A nanobody against a LysM domain-containing protein

The starting design is a 119-residue nanobody that sits across helices and loops of a LysM peptidoglycan-binding domain-containing protein from Nocardiaceae. All structures and outcomes described here are computed predictions, unverified by measurement.

Target sequence: MSKKYKVVSGDTLSGLANRFYGDGSLFMVIAIPNDILNPDFIRVGQVLLIPGLSQKYRVTVGDTLSSVAEQFYGDCSMDALIAAANHLSVNDDLSFGQVLRIPDL

Starting design: QVQLVESGGGLVQAGGSLRLSCAASGITSSIYIMGWYRQAPGKERELVAGISRGGDRTYYADSVKGRFTISRDNAKNTVYLQMNSLKPEDTAVYYCAALSVDPPGRLYWGQGTQVTVSS

A model of the two together, with the target as the first chain:
């Protein structure tokens, strides 16, 4: 389940990713759904959607990041969000039985 | 590697229009958001407009809403900024920017194109 968060002084996307997910490298999971063009720049008072990361999906035959993104978001270009949540490149092939975290918007 | 080339800048009278273009080349499949910043002399660079890869998510700074329109042509890997009703306050160097998701968070910049609006 996603949450809204109001940016305060001293916040960074990587700091927020560390706080909400325990992993600062997941900062693009926050940047992408908020259309942040420069992830090094967020403003005090800006309201961010913080995706939930509890939803999981087990890869089946023929799945790609694009096809899974289409399934969950209706938008195959959101493959980047799934890739970010799983430390994958958008070009990575998926393995049968692989478990993906699916950001819950 | 991604390279960004801006064009379309120039001198224009107040109230006039300009269309900026930014062509992306290289490994463009990893670009998620493209957009425009601008920087006037003695001021900080500010985000003007942005557009997602799908083209359906756009952002505009309050100072340009209703006057500027961002669009993209995915076949050409090109983003456009249509600037209408230009004001002297819009005078700046305009920079194209692209945010990559592979590697995550890599921001690419163009060299900039000058826009000068005279009264």
């Amino acid at each position: 389940m996603s949450k809204k968060y109001k940016v305060v002084s001293g916040d960074t996307l990587s700091g927020l990713a560390n706080r909400f997910y325990g992993d600062g490298s997941l900062f693009m999971v926050i940047a992408i759904p908020n259309d942040i063009l420069n992830p090094d720049f967020i403003r005090v008072g800006q309201v961010l959607l913080i995706p939930g990361l509890s939803q999981k999906y087990r890869v089946t035959v023929g799945d790609t990041l694009s096809s899974v993104a289409e399934q969950f978001y209706g938008d195959c270009s959101m493959d980047a969000l799934i890739a970010a949540a799983n430390h994958l490149s958008v070009n990575d092939d998926l393995s049968f039985g692989q478990v993906l975290r699916i950001p819950d918007l | 590697q991604v390279q960004l080339v801006e064009s379309g800048g120039g001198l224009v009278q107040a109230g006039g229009s300009l269309r900026l273009s930014c062509a992306a080349s290289g490994i463009t499949s990893s670009i998620y958001i493209m957009g425009w910043y601008r920087q006037a002399p003695g001021k900080e660079r500010e985000l003007v407009a942005g557009i997602s890869r799908g083209g359906d998510r756009t952002y505009y700074a309050d100072s340009v809403k209703g006057r500027f329109t961002i669009s993209r042509d995915n076949a050409k890997n090109t983003v456009y900024l249509q600037m209408n009703s230009l004001k002297p306050e819009d005078t700046a160097v305009y920079y194209c920017a692209a945010l990559s998701v592979d590697p995550p968070g890599r921001l690419y910049w163009g060299q900039g194109t000058q826009v000068t609006v005279s009264s």

Numbering is sequential along each chain. The binder's Ile33, Tyr37, Leu47 and Leu99 gather around the target's Leu37. In CDR2, Arg53 and Arg57 form salt bridges with target Asp79 and Asp35, respectively, while CDR3 reaches target Asn38, Ala80, Ser89 and Val90. Each mutant is built on and compared with the working design, the best so far.

G35R/L99Y changes Gly35, which grazes target Leu37, and Leu99, which rests against target Met28, Leu37 and Pro39. The pair appears highly detrimental to predicted binding. No reliable pose emerges, perhaps because the larger side chains crowd Leu37.

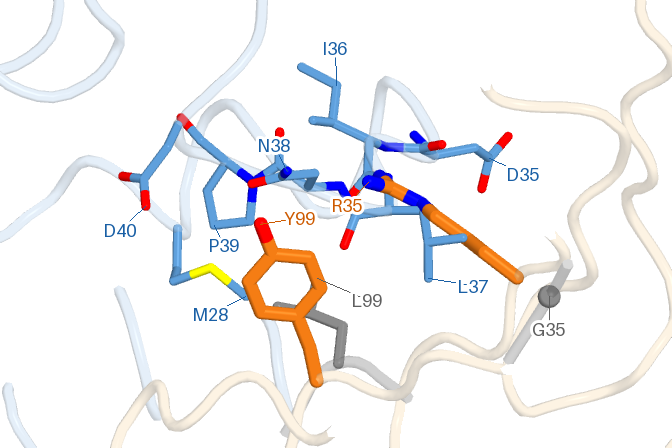
G35R/L99Y is overlaid on the earlier pose near target Met28, Leu37 and Pro39, with old side chains gray, new ones orange and target residues blue. Each close-up shows one of several predicted models, with close polar atoms joined by dashes; the discussion ignores those that don't recur across predictions.

I33R/G105K replaces Ile33, which lies against target Asp35 and Leu37, and Gly105, which skims target Phe27, Met28 and Pro39. Predicted affinity is compromised. The binder cannot be placed with confidence; either new charge may be awkward beside nonpolar residues.

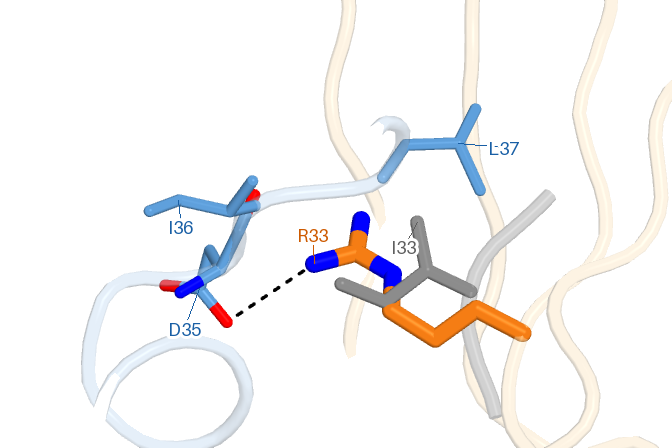
I33R is shown with target Asp35, Ile36 and Leu37.

G35Y alone puts a ring where glycine scarcely meets target Leu37. Its computed effect on binding is strongly unfavorable. The pose is uncertain, and the likely cause is a lack of room for a large side chain.

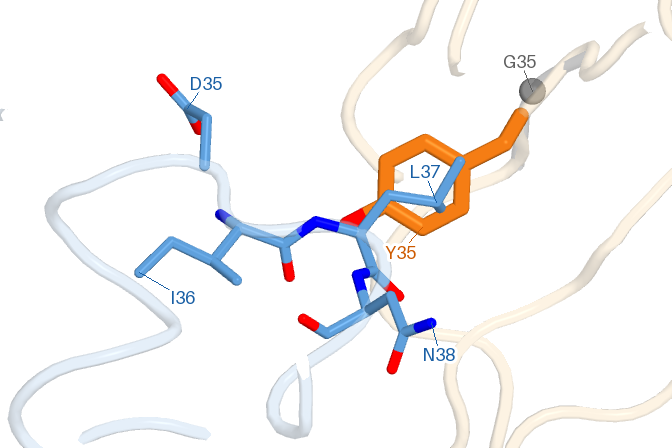
G35Y is overlaid on the earlier pose beside target Asp35 through Asn38.

I33M/A97V alters Ile33, in contact with target Asp35 and Leu37, and Ala97, which only just reaches that leucine. The pair boosts predicted binding and is carried forward. Met33 keeps both contacts, and Val97 now presses on Leu37, although binder Tyr37 loses it. A snugger hydrophobic fit is plausible, but neither mutation is tested alone.

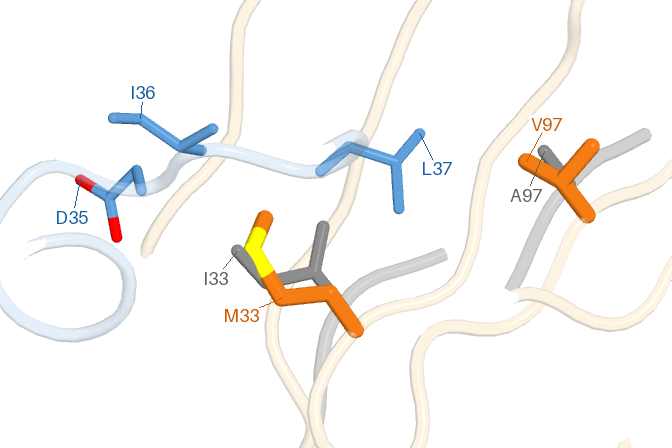
I33M/A97V is shown with target Asp35, Ile36 and Leu37.

S52N/D56N changes Ser52, which has no steady partner, and Asp56, which lies close to target Asp75. The mutant is predicted to outperform the working design and replaces it. Asn56 hydrogen-bonds to Asp75, and Asn52 brushes target Asp75 and Ser77. Binder Tyr32 gains target Ala80, and binder Tyr37 regains target Leu37. Trading repulsion between carboxylates for a hydrogen bond probably helps, though Asn52 may contribute.

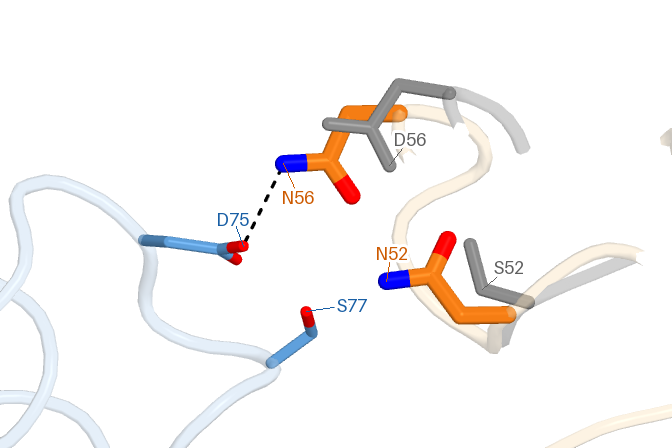
S52N/D56N is shown with target Asp75 and Ser77.

Y32T/P104E replaces Tyr32, which leans on target Ile32 and Ala80, and Pro104, at the fringe of target Phe27 and Met28. The pair appears detrimental to modelled binding. Thr32 keeps only Ala80, Glu104 grazes Phe27, and binder Arg53 loses its hydrogen bond to the backbone of target Ser77. Binder Tyr37 and Val101 also shed contacts, suggesting a general loosening.

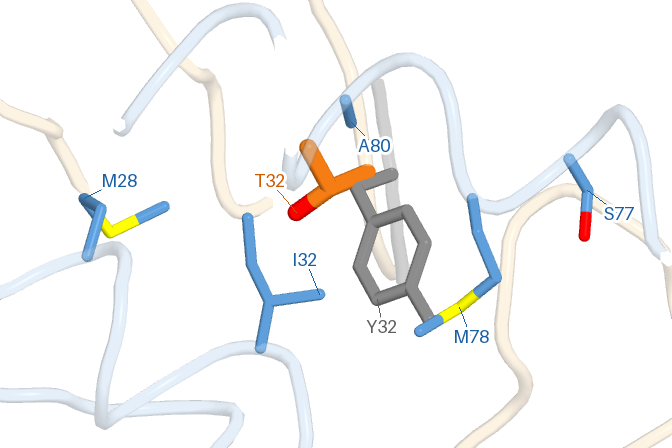
Y32T is shown with target Ile32, Ser77 and Ala80.

M33I/N56D reverts Met33, which touches target Asp35 and Leu37, and Asn56, the partner of target Asp75. Predicted affinity is severely compromised. Ile33 makes the same contacts as methionine, but Asp56 again faces a like charge, and binder Arg57 loses its hydrogen bond to the backbone of target Pro33. Renewed repulsion is a likely factor, though it is not isolated.

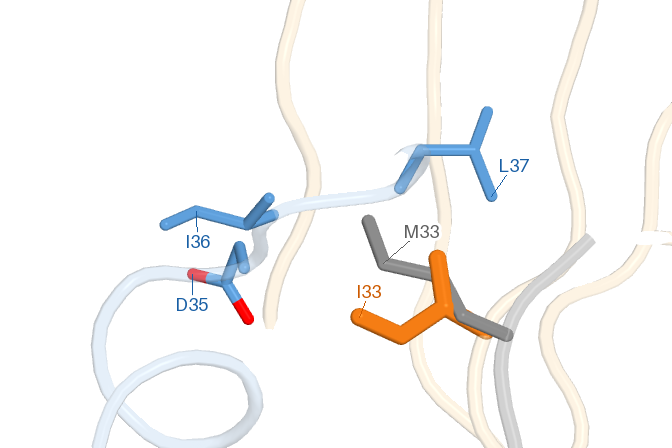
M33I is shown with target Asp35, Ile36 and Leu37.

G105V adds a side chain where glycine skims target Phe27, Met28 and Pro39. Its computed effect on binding is essentially null, and it is not kept. Val105 settles against Phe27 and Met28, but binder Tyr37, Leu99 and Val101 each lose a contact, so gains and losses may cancel.

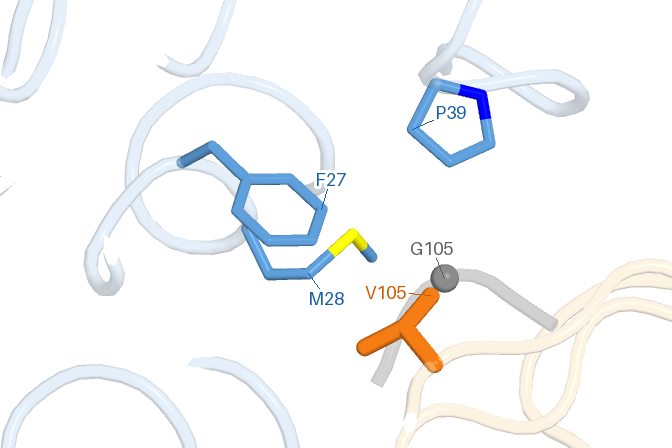
G105V is shown with target Phe27, Met28 and Pro39.

Y32G removes the ring that rests on target Ile32 and Ala80. It greatly boosts predicted binding and joins the working design. Gly32 has no steady contact, but binder Arg53 now lies against target Ser77 and Ala80, and the backbone of binder Gly54 hydrogen-bonds to Ser77. Removing the ring seems to let CDR2 settle closer, outweighing contacts lost by binder Leu47 and Arg57. The earlier threonine may have left too little room, or been undermined by P104E.

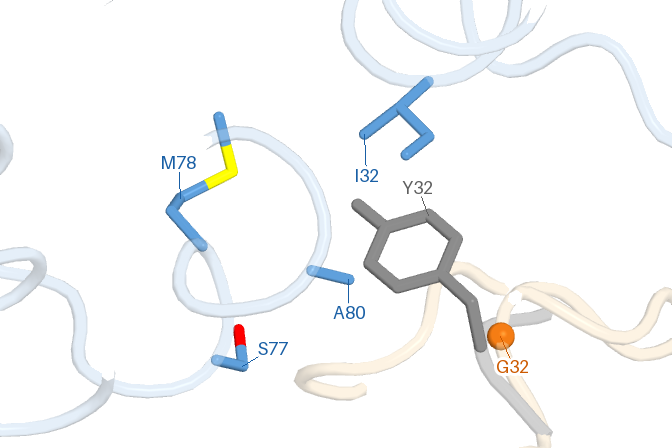
Y32G is shown with target Ile32, Ser77, Met78 and Ala80.

R57L/L99I changes Arg57, salt-bridged to target Asp35, and Leu99, seated on target Met28, Leu37 and Pro39. The mutant is predicted to underperform the working design by far. No dependable pose is found. Leucine cannot form the salt bridge, and isoleucine branches nearer the backbone, so either could be responsible.

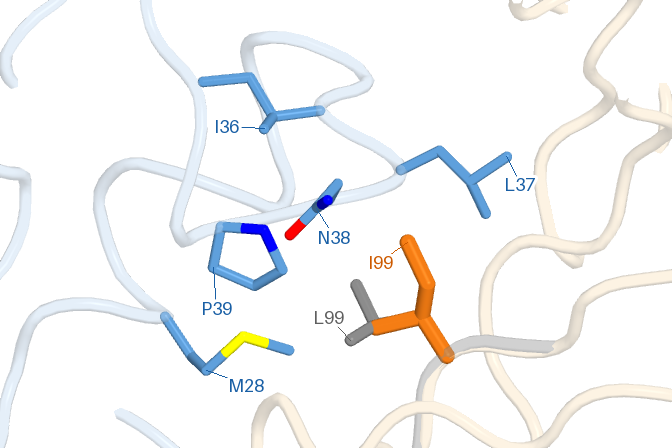
L99I is overlaid on the earlier pose near target Met28, Leu37 and Pro39.

G32Y/R106T alters two binder residues without steady target contacts. The pair appears highly detrimental to predicted binding. Tyr32 regains target Ile32 and Ala80, while Thr106 finds no partner. The contacts recently acquired by binder Arg53 and Gly54 vanish, supporting the inference that the ring holds CDR2 away.

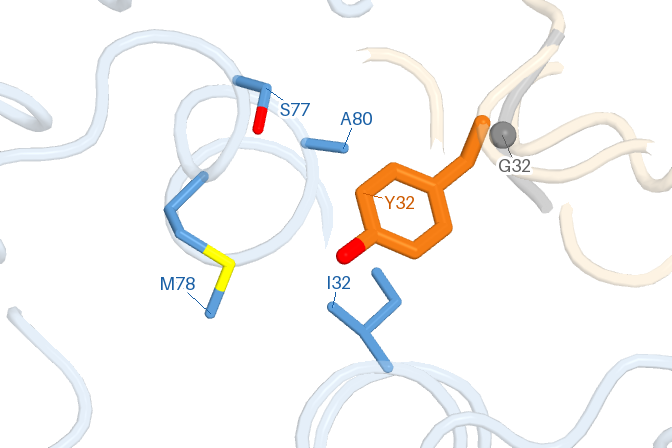
G32Y is shown with target Ile32, Ser77, Met78 and Ala80.

L99F/G105L enlarges Leu99, on target Met28, Leu37 and Pro39, and Gly105, which lightly meets target Phe27, Met28 and Pro39. Expected affinity drops sharply. There is no trustworthy pose; two bulkier residues may overfill the same patch.

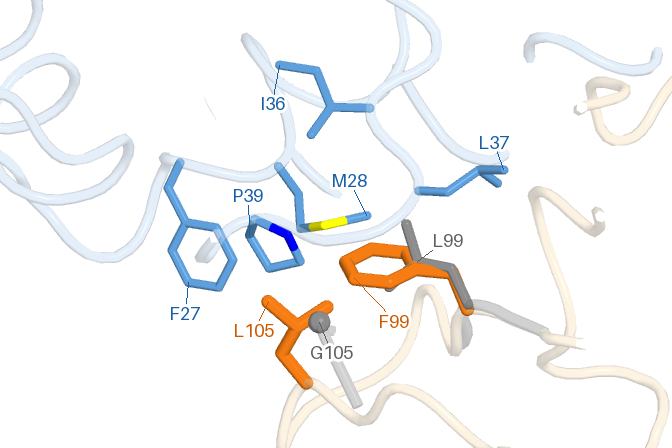
L99F/G105L is shown with target Phe27, Met28, Leu37 and Pro39.

D102Q/G105Y replaces Asp102, hydrogen-bonded to target Ser89, and Gly105, just within reach of target Phe27, Met28 and Pro39. The computed effect on binding is about neutral, and the working design stands. Gln102 still touches Ser89 but bonds to target Asn91, while Tyr105 covers Phe27 and Met28. Binder Arg53 loses target Ala80, which may offset these gains.

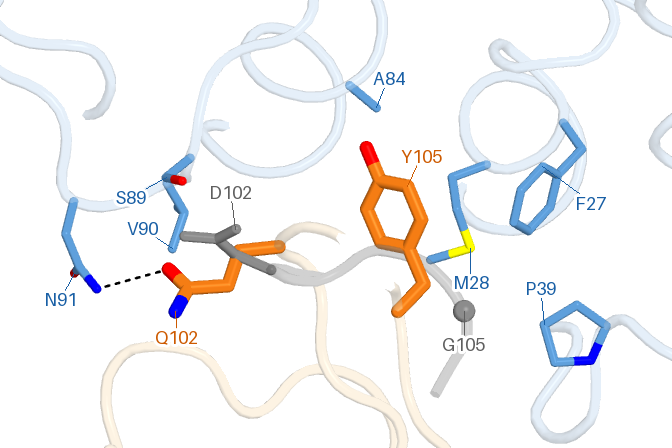
D102Q/G105Y is shown with target Phe27, Met28, Ser89 and Asn91.

L99K/D102M exchanges Leu99, which contacts target Met28, Leu37 and Pro39, and Asp102, the partner of target Ser89. It greatly reduces predicted binding. The pose is unresolved, plausibly because lysine brings charge into a nonpolar site while methionine gives up a hydrogen bond.

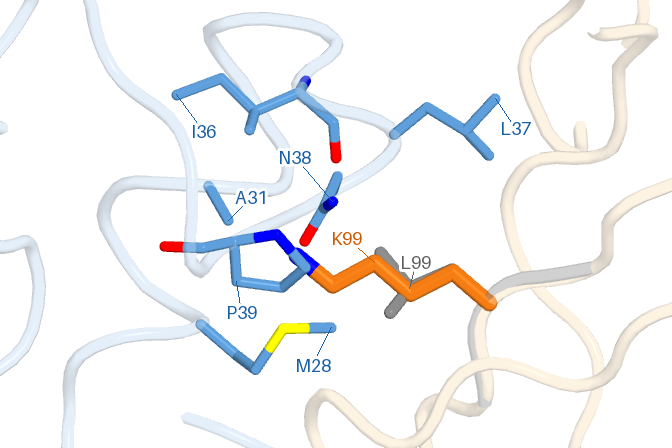
L99K is overlaid on the earlier pose near target Met28, Leu37 and Pro39.

S30F/G105K changes Ser30, which brushes target Val90, and Gly105, at the edge of target Phe27, Met28 and Pro39. The mutant is predicted to fall far short of the working design. Yet Phe30 meets target Val90 and Asn91, and Lys105 lies on Phe27. These added contacts do not explain the result.

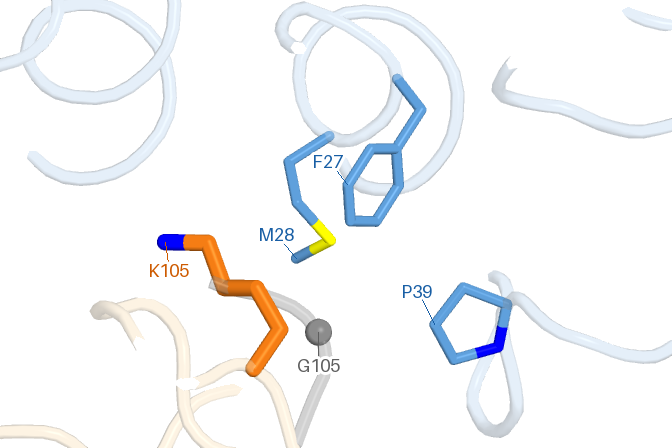
G105K is shown with target Phe27, Met28 and Pro39.

R53Q/L107H replaces Arg53, which engages target Ser77, Asp79 and Ala80, and Leu107, which rests on target Asn38. The pair appears very damaging to modelled binding. No convincing pose remains. Loss of the salt bridge to Asp79 is a reasonable explanation, although His107 may share the blame.

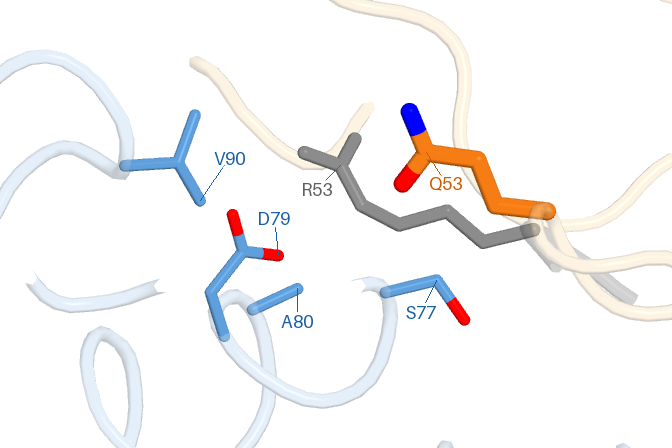
R53Q is shown with target Ser77, Asp79 and Ala80.

L99D changes only the leucine that spans target Met28, Leu37 and Pro39. Predicted affinity is heavily compromised. Asp99 retains just Leu37, which binder Tyr37 no longer touches. A short, charged side chain probably covers this nonpolar patch poorly and is costly to strip of water.

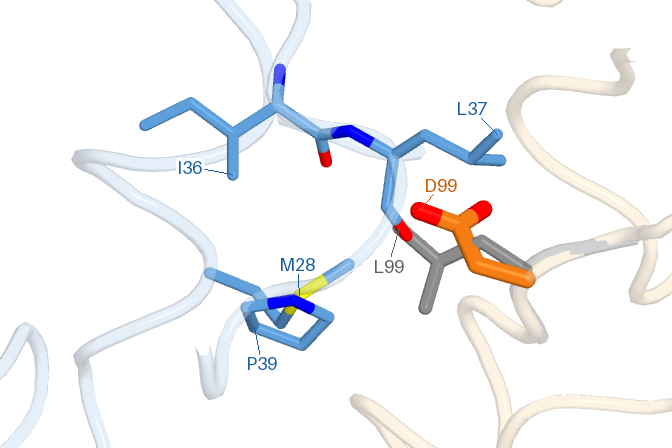
L99D is shown with target Met28, Leu37 and Pro39.

M33A shortens the side chain lying against target Asp35 and Leu37. Its computed effect on binding is negligible, and Met33 stays. Ala33 hardly reaches Leu37, but binder Tyr59 now touches Asp35 and hydrogen-bonds to its backbone, which may compensate.

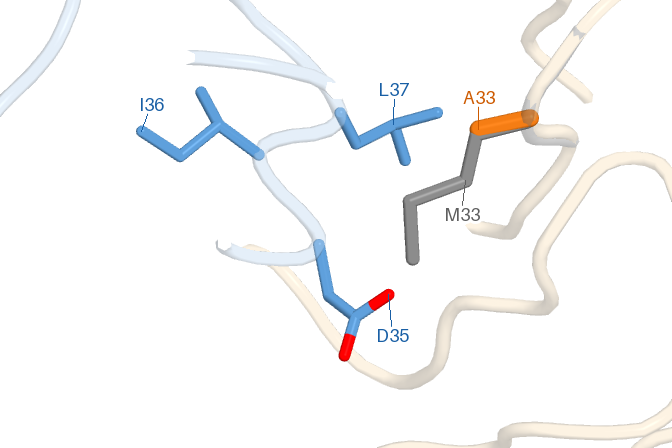
M33A is shown with target Asp35, Ile36 and Leu37.

The best design overall carries Y32G/I33M/S52N/D56N/A97V. It has a confidently modelled interface and is predicted to bind far better than the starting design.

Final design: QVQLVESGGGLVQAGGSLRLSCAASGITSSIGMMGWYRQAPGKERELVAGINRGGNRTYYADSVKGRFTISRDNAKNTVYLQMNSLKPEDTAVYYCVALSVDPPGRLYWGQGTQVTVSS

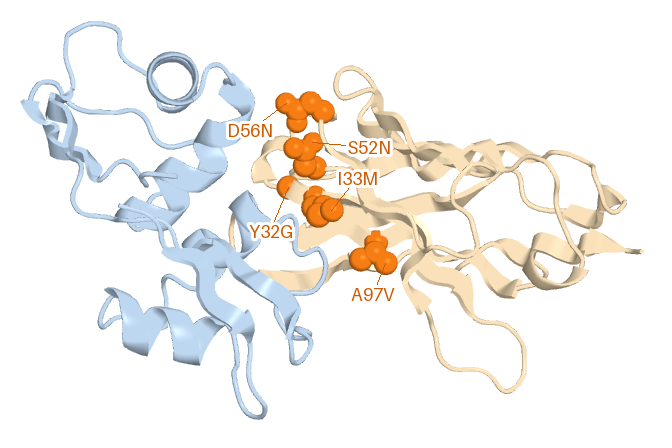
The final complex is shown with the target pale blue, the binder pale orange and side chains that differ from the start as orange spheres.

The predictions favor a binder that fits nonpolar side chains closely around target Leu37, with leucine at binder position 99, valine at 97 and glycine at 35. Position 33 accepts methionine or alanine. Every mutant that replaces Leu99 fares far worse, though only aspartate is tried alone.

Around this core, they favor keeping binder Arg53 and Arg57 opposite target Asp79 and Asp35, a neutral hydrogen-bonding residue at binder position 56 facing target Asp75, and glycine at binder position 32, which seems to let CDR2 approach target Ser77. The features to avoid in the binder appear to be bulk at 32 and 35, negative charge at 56, and charge or altered shape at 99. Extra contact from position 105 brings no predicted gain in any mutant tried.